Substitutions in a minibinder against the S23 ribosomal protein

The target is the S23 ribosomal protein from Bacteroidota.

Target sequence: MRDFKKYDIWQLRHSFTLEIYKITSLFPKEELYGLTSQIRRACSSIPTNISEGCGRNSDKEFNQFLNIALGSANETEYLLILAKDLQYLNNEIAEKQIEKINSIKSKIYKLKQVLV

Starting minibinder sequence: SPKFLRNKKIRKLAIDLLADLLEMMKDDKKARGYWTEKEMRVYQQLLSMYEEALQMAAADAGEDGDDAISEEEAQRRLARFQ

Predicted complex (target, then binder):
Amino acid sequence: MRDFKKYDIWQLRHSFTLEIYKITSLFPKEELYGLTSQIRRACSSIPTNISEGCGRNSDKEFNQFLNIALGSANETEYLLILAKDLQYLNNEIAEKQIEKINSIKSKIYKLKQVLV
Amino acid sequence: SPKFLRNKKIRKLAIDLLADLLEMMKDDKKARGYWTEKEMRVYQQLLSMYEEALQMAAADAGEDGDDAISEEEAQRRLARFQ
Repeated sequence: MRDFKKYDIWQLRHSFTLEIYKITSLFPKEELYGLTSQIRRACSSIPTNISEGCGRNSDKEFNQFLNIALGSANETEYLLILAKDLQYLNNEIAEKQIEKINSIKSKIYKLKQVLV
Repeated sequence: SPKFLRNKKIRKLAIDLLADLLEMMKDDKKARGYWTEKEMRVYQQLLSMYEEALQMAAADAGEDGDDAISEEEAQRRLARFQ
């Protein structure tokens, strides 16, 4: 009997923002306007700042907005680590989300290196 | 049209990043049920940039040794966000 769960695990792709909303919905309700709100806001600031940079004419101006977006990605990472340390998140779930935000950070870093 | 998309190396990196950002915004709308007017403008601006980057990559196709994206592939990627 083949293990079809193994094939489904290989196909498992989770959207980062949907997972952020899912995992923060499990936080204590006292965090609704605290940690839950902070993580969700930091995530949404990443595309917002890249969009602002895309409206600029120079590589230097774009790079400035990449710095701001990178700051939002760093904040997201730190808040996920905090959530893990507070035991709001299972360690494996937290590490997966941290890996995803680090992938986004890597793409921002690569762009910044070429724009200098 | 931003000048930084003319650089092929920057353009390739931007395509990868823009796809992630567009996906993040789609997820946000799915989770909340709506976008504000500002968020709608952000999405349209990112999508316009993504489309332009893909069109430039497709236009560069047909030379040996480039990292070209076919026009069909460009349309497939773009359709995901339209």

The structures and binding effects described here, however plausible, are computed rather than measured.

Carrying L13A/L21Y, the binder is predicted to bind far more weakly than its parent, the starting design. In the parent's first helix, Leu13 rests against the target's Lys110 and Leu111, and Leu21 against its Pro47 and Ile50. The mutant shrinks one hydrophobic side chain and enlarges the other. It cannot be placed reliably on the target, and this pair alone does not separate the two effects.

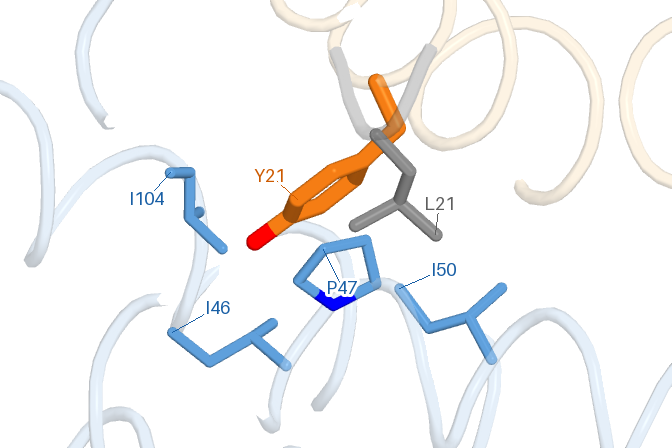
L21Y beside the target's Ile46, Pro47, Ile50 and Ile104, with the old side chain in gray, the new one in orange and target residues in blue. In every panel, a dashed line is a polar contact in that particular model; the description keeps to bonds found in a majority of the models.

According to the prediction, L21W makes the binder much worse at holding the target. No dependable arrangement of the complex emerges. Tryptophan is hydrophobic too, but its rigid double ring is probably too large for the space that leucine fills beside the target's Pro47 and Ile50.

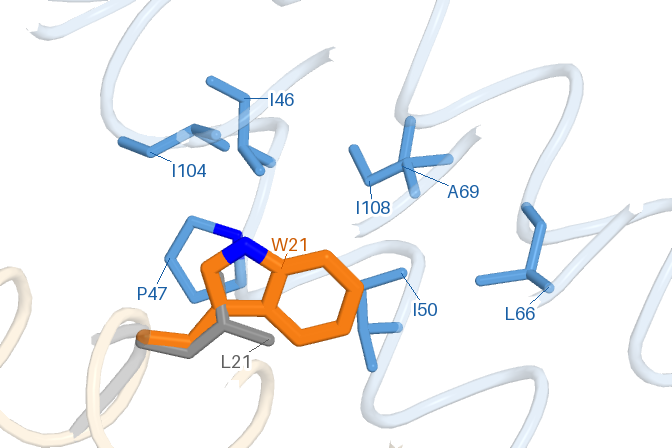
L21W laid onto the parent's pose, among target residues including Pro47, Ile50, Leu66 and Ile104.

L21Y alone makes predicted binding far weaker, again leaving the binder's placement uncertain. Tyrosine is therefore enough to cause a large loss without L13A. With both aromatic replacements faring badly, the target's Pro47 and Ile50 seem to favor a smaller, aliphatic partner.

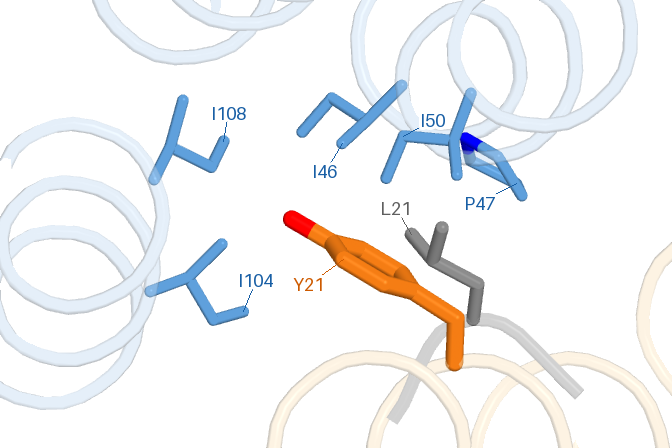
L21Y with the target's Ile46, Pro47, Ile50, Ile104 and Ile108.

I10M/A31L weakens modelled binding. Met10 keeps isoleucine's contacts with the target's Val114 and Leu115 and adds Leu111, while Leu31 reaches the target's Leu18 as well as Tyr21, which alanine already touches. Elsewhere, the binder's Leu46 loses the target's Pro47. The longer side chains may disturb the overall fit, though neither can be singled out.

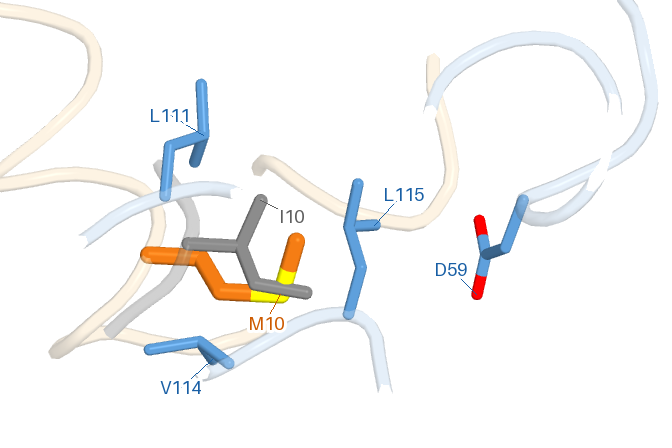
I10M with the target's Asp59, Leu111, Val114 and Leu115.

With D20L/R32E, the binder is expected to bind less well than the parent. Leu20 lies against the target's Ser103, Ile104 and Lys107, but cannot form aspartate's salt bridge to that lysine. Arg32 leans on the target's Tyr21, whereas Glu32 finds no lasting partner, and the binder shifts. Either loss could outweigh the added hydrophobic contact.

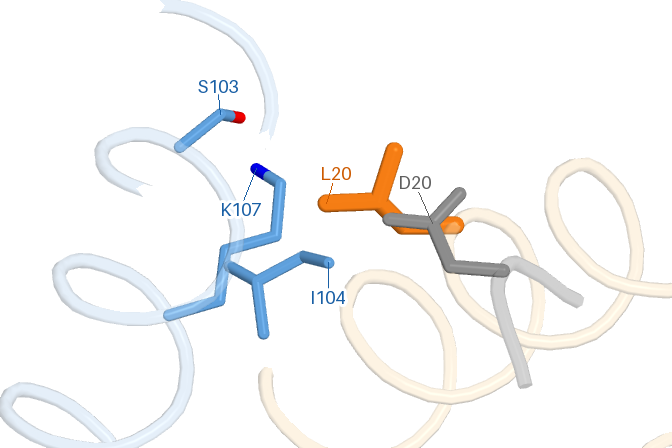
D20L with the target's Ser103, Ile104 and Lys107.

The prediction is that A31I/Q45F loosens the binder's hold. In the parent, Ala31 touches the target's Tyr21, and Gln45, on the second helix, hydrogen-bonds to the target's Ser51. Phenylalanine cannot make that bond, and isoleucine adds branched bulk, but without a trustworthy structure of the complex the cause stays open.

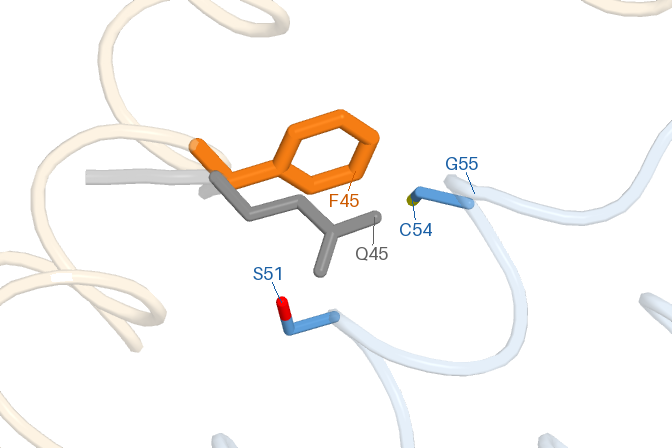
Q45F with the target's Ser51, Cys54 and Gly55.

F4S/M24S makes computed binding weaker. The binder's loop residue Phe4 gives up packing against the target's Phe62 for a serine hydrogen bond to its Asp59. Met24 only grazes the target, around Cys43, Pro47 and their neighbors, while Ser24 bonds to the target's Thr17. Such bonds compete with water and may be poor payment for the hydrophobic side chains removed.

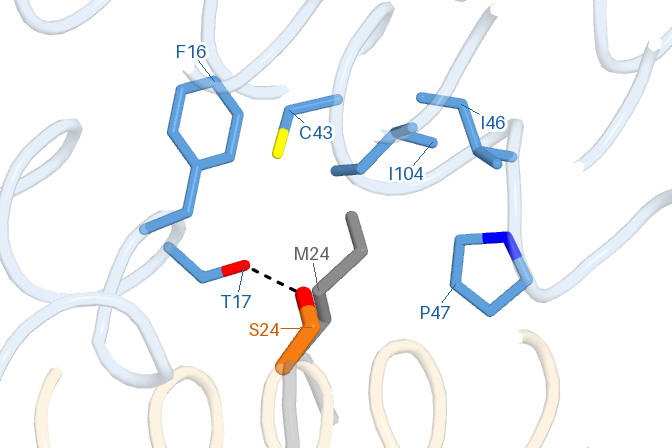
M24S among target residues including Thr17, Cys43 and Pro47.

D16E/L17G greatly weakens predicted binding and leaves no reliable bound position. The parent's Asp16 touches the target's Lys107, and Leu17 nestles against its Ile50, Lys107 and Ile108. Glycine removes that side chain and tends to destabilize helices, making it the likelier culprit, although D16E is not tested separately.

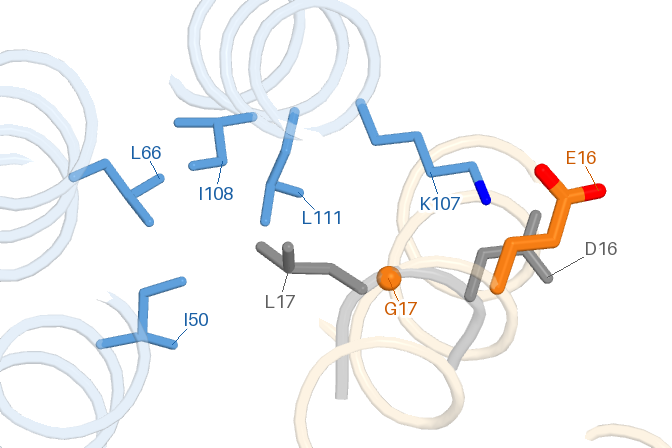
D16E/L17G with target residues including Ile50, Lys107 and Ile108.

Carrying D27T, the binder is greatly improved in predicted binding, and this mutant becomes the parent. Asp27 sits against Thr17 and Leu18 in a target loop, while Thr27 meets Thr17 and Glu19. Removing a negative charge near that glutamate plausibly lets the first helix settle better. In keeping with this, the binder's Asp20 gains a salt bridge to the target's Lys100, and Met24 now presses against the target's Leu18 and Cys43.

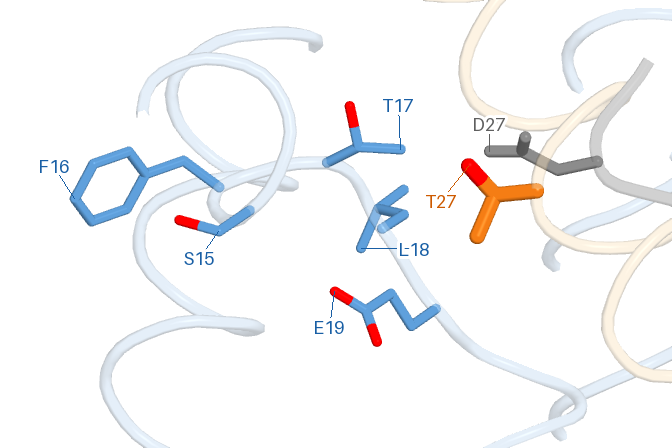
D27T beside the target's stretch from Ser15 to Glu19.

As modelled, M24W makes the binder far worse at holding the target. Methionine's contacts with the target's Leu18, Cys43 and Pro47 give way to tryptophan's with Phe16, Ile46 and Ile104. The binder also loses Asp20's salt bridge to target Lys100, along with Asp28's packing and hydrogen bond at target Tyr21. The large ring appears to find room at its neighbors' expense.

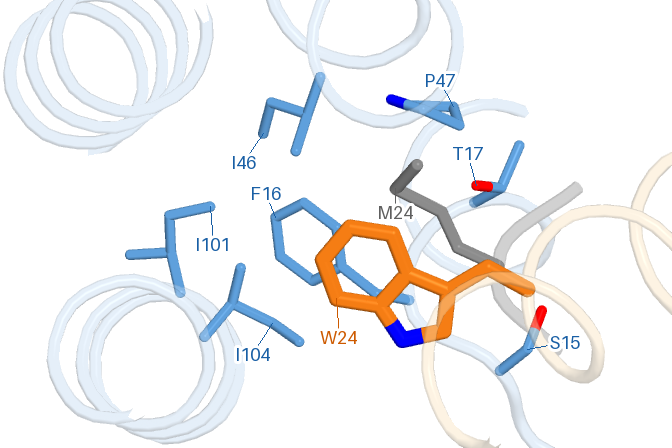
M24W among target residues including Phe16, Ile46, Pro47 and Ile104.

D16Y is predicted to make binding much weaker. The parent's Asp16 lies against the target's Lys107, where a small, negative side chain is a natural match. Tyrosine removes the charge and adds bulk, but the mutant's placement is too uncertain to show which matters.

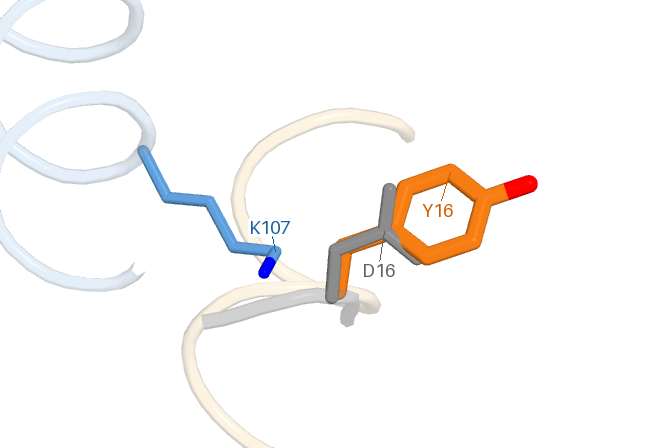
D16Y beside the target's Lys107.

F4V sharply weakens computed binding. The binder's Phe4 spans the target's Phe62 and Leu115, whereas Val4 touches Asp59 and Phe62 and misses Leu115. Farther away, the binder's Asp20, Met24 and Thr27 lose their links to the target's Lys100, Leu18 and Glu19, respectively. The aromatic ring may thus help to seat the whole first helix.

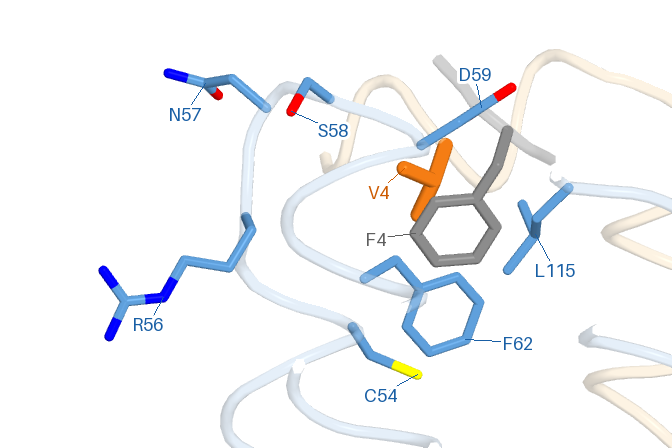
F4V among target residues including Asp59, Phe62 and Leu115.

With M25Y, the binder falls far below the parent in predicted binding. Met25 rests on the target's Pro47, and the mutant has no convincing docked position. As at binder position 21, a stiff aromatic ring may fit poorly against this proline.

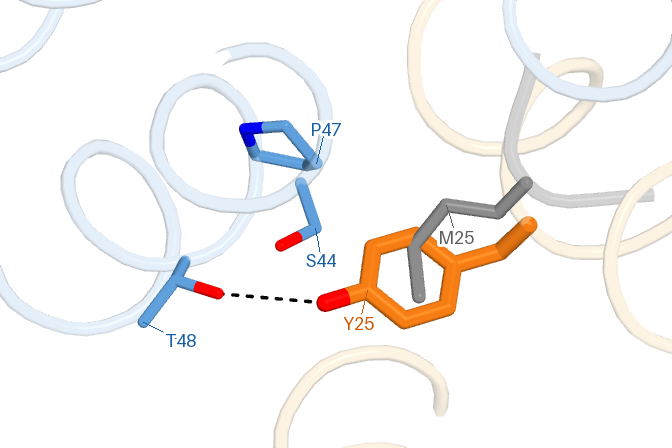
M25Y with the target's Ser44, Pro47 and Thr48.

According to the prediction, R32W/L46N leaves the binder with a much poorer grip. Arg32 both packs against and hydrogen-bonds to the target's Tyr21, while Trp32 goes to its Thr36 and Arg40. On the second helix, Leu46 covers the target's Pro47, Ile50 and Ser51, but Asn46 offers only a hydrogen bond to the Pro47 backbone. The binder moves, and its new contacts apparently fail to compensate. Either substitution could be responsible.

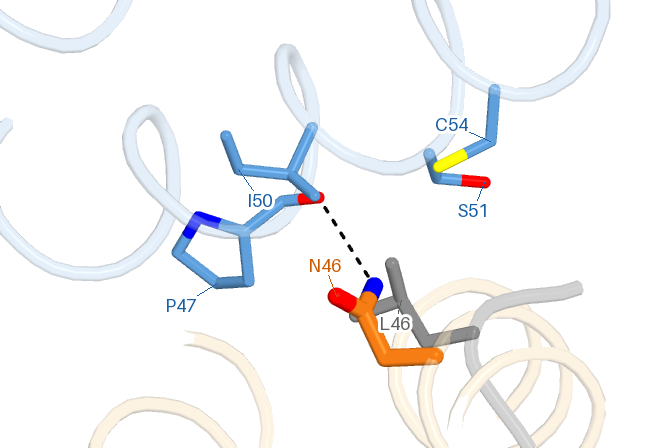
L46N with the target's Pro47, Ile50, Ser51 and Cys54.

E23Q/M49T makes predicted binding stronger, and both substitutions join D27T in the parent. Gln23 touches the target's Thr17 just as glutamate does, and Thr49 keeps methionine's contact with the target's Cys54. The binder's Gln45 trades its hydrogen bond to target Ser51 for packing against Ser51 and Cys54. These modest changes do not clearly explain the gain, though shedding another negative charge near the target loop may help.

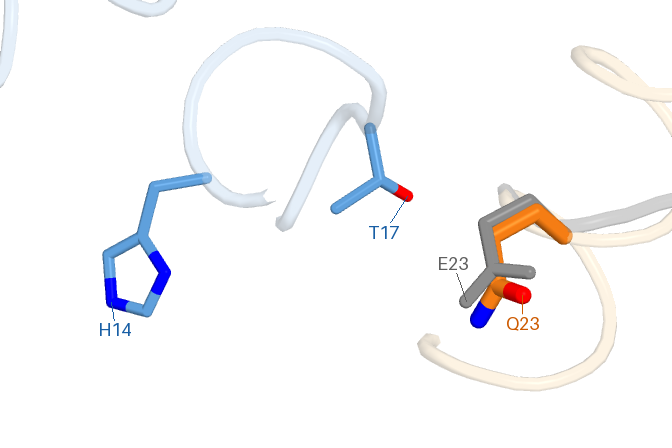
E23Q with the target's His14 and Thr17.

M24I/D28V has little effect on modelled binding and is not carried forward. Ile24 retains the target's Leu18 but loses Cys43 and Pro47, while Val28 touches the target's Tyr21 as aspartate does. The binder's Leu17 and Asp20 gain contact with the target's Ile50 and Ile104, respectively. Both substitutions may be tolerated, or their effects may cancel.

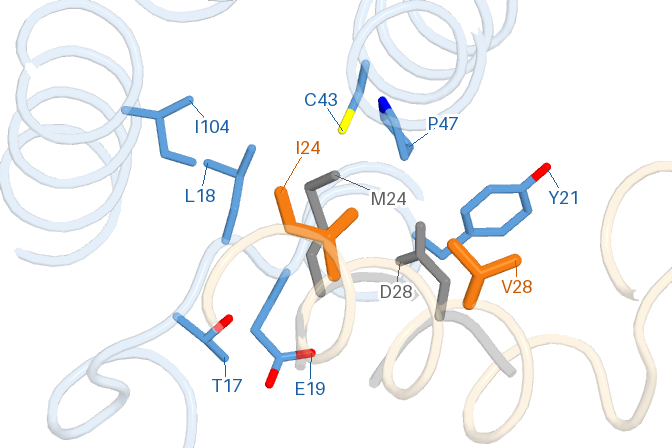
M24I/D28V among target residues including Leu18, Tyr21, Cys43 and Pro47.

Carrying M24L/R32L, the binder is expected to bind far less well than the parent. Leu24 keeps the target's Pro47 but exchanges Leu18 and Cys43 for Ser15, Phe16 and Thr17. Leu32 still touches the target's Tyr21, without arginine's hydrogen bond, and the binder's Asp20 loses its salt bridge to target Lys100. These missing polar links may matter, but the pair does not isolate a cause.

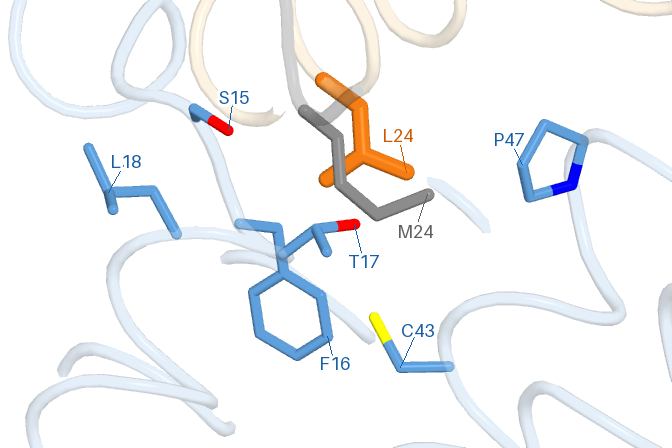
M24L among target residues including Ser15, Phe16, Thr17 and Pro47.

In the prediction, T27L makes the binder about as good at holding the target as before, so the parent keeps threonine. Leu27 preserves the contact with the target's Glu19 and adds Thr17. That such different neutral side chains fare alike suggests that the benefit of D27T comes mostly from removing aspartate.

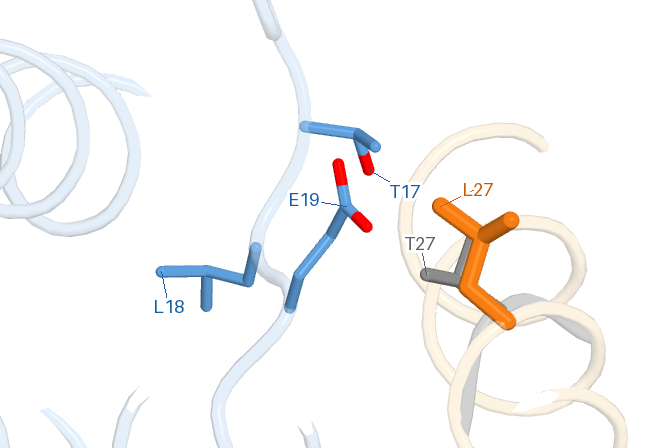
T27L with the target's Thr17, Leu18 and Glu19.

R32I makes computed binding far weaker. Arginine's packing and hydrogen bond with the target's Tyr21 disappear, and isoleucine makes no consistent contact. The binder shifts, losing links to the target's Lys100, Leu18 and Glu19. This single substitution suggests that arginine's reach and hydrogen bonding keep the binder in register, which fits the losses in every other mutant that replaces it.

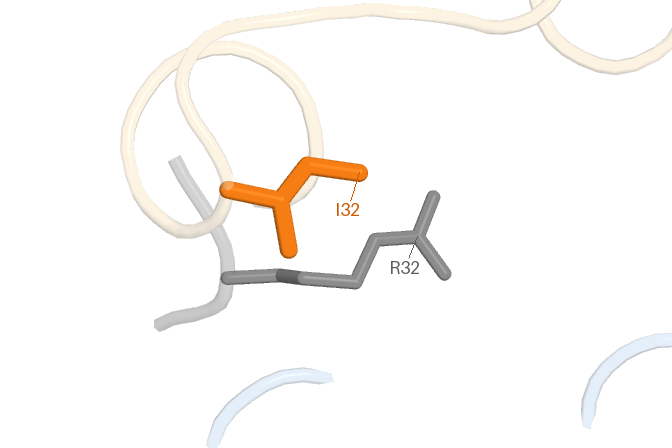
R32I with the parent laid onto the mutant's pose and no target residue near enough to be drawn.

The best design overall is E23Q/D27T/M49T, which has a confidently modelled interface and is predicted to bind far better than the starting design.

Final sequence: SPKFLRNKKIRKLAIDLLADLLQMMKTDKKARGYWTEKEMRVYQQLLSTYEEALQMAAADAGEDGDDAISEEEAQRRLARFQ

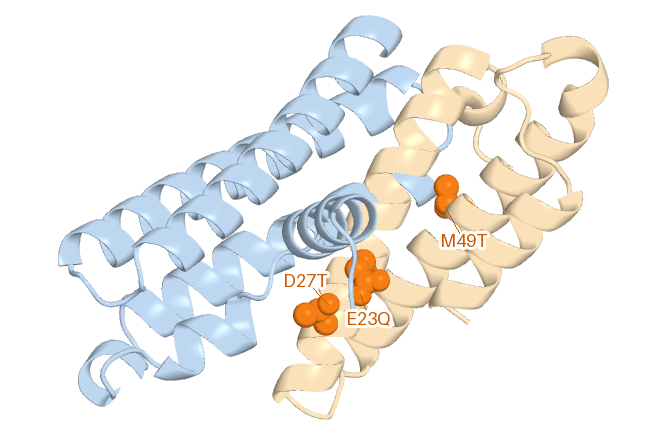
The final complex, with the target in pale blue, the binder in pale orange and the side chains of E23Q/D27T/M49T as orange spheres.

Against this target, the predictions favor a hydrophobic face of closely fitted side chains. On the binder, that means an aromatic Phe4 against target Phe62, and Leu21 and Met25 against the target patch around Pro47 and Ile50. Position 24 suits methionine, with isoleucine tolerated alongside D28V. The binder's Ile10, Leu13 and Leu17 line the target helix from Lys107 to Leu115, and Leu46 adds to the Pro47 patch, though these positions are only tested in double mutants.

Around that face, the predictions favor specific polar partners: Arg32 for the target's Tyr21, Asp16 near its Lys107, and probably Asp20 between its Lys100 and Lys107. Beside the target loop from Thr17 to Glu19, they prefer a neutral residue at binder position 27 and perhaps at 23, where glutamine helps in combination with Thr49. The things to avoid are large aromatic rings at binder positions 16, 21, 24 and 25, aspartate at 27, shrinking the hydrophobic anchors, and replacing Arg32.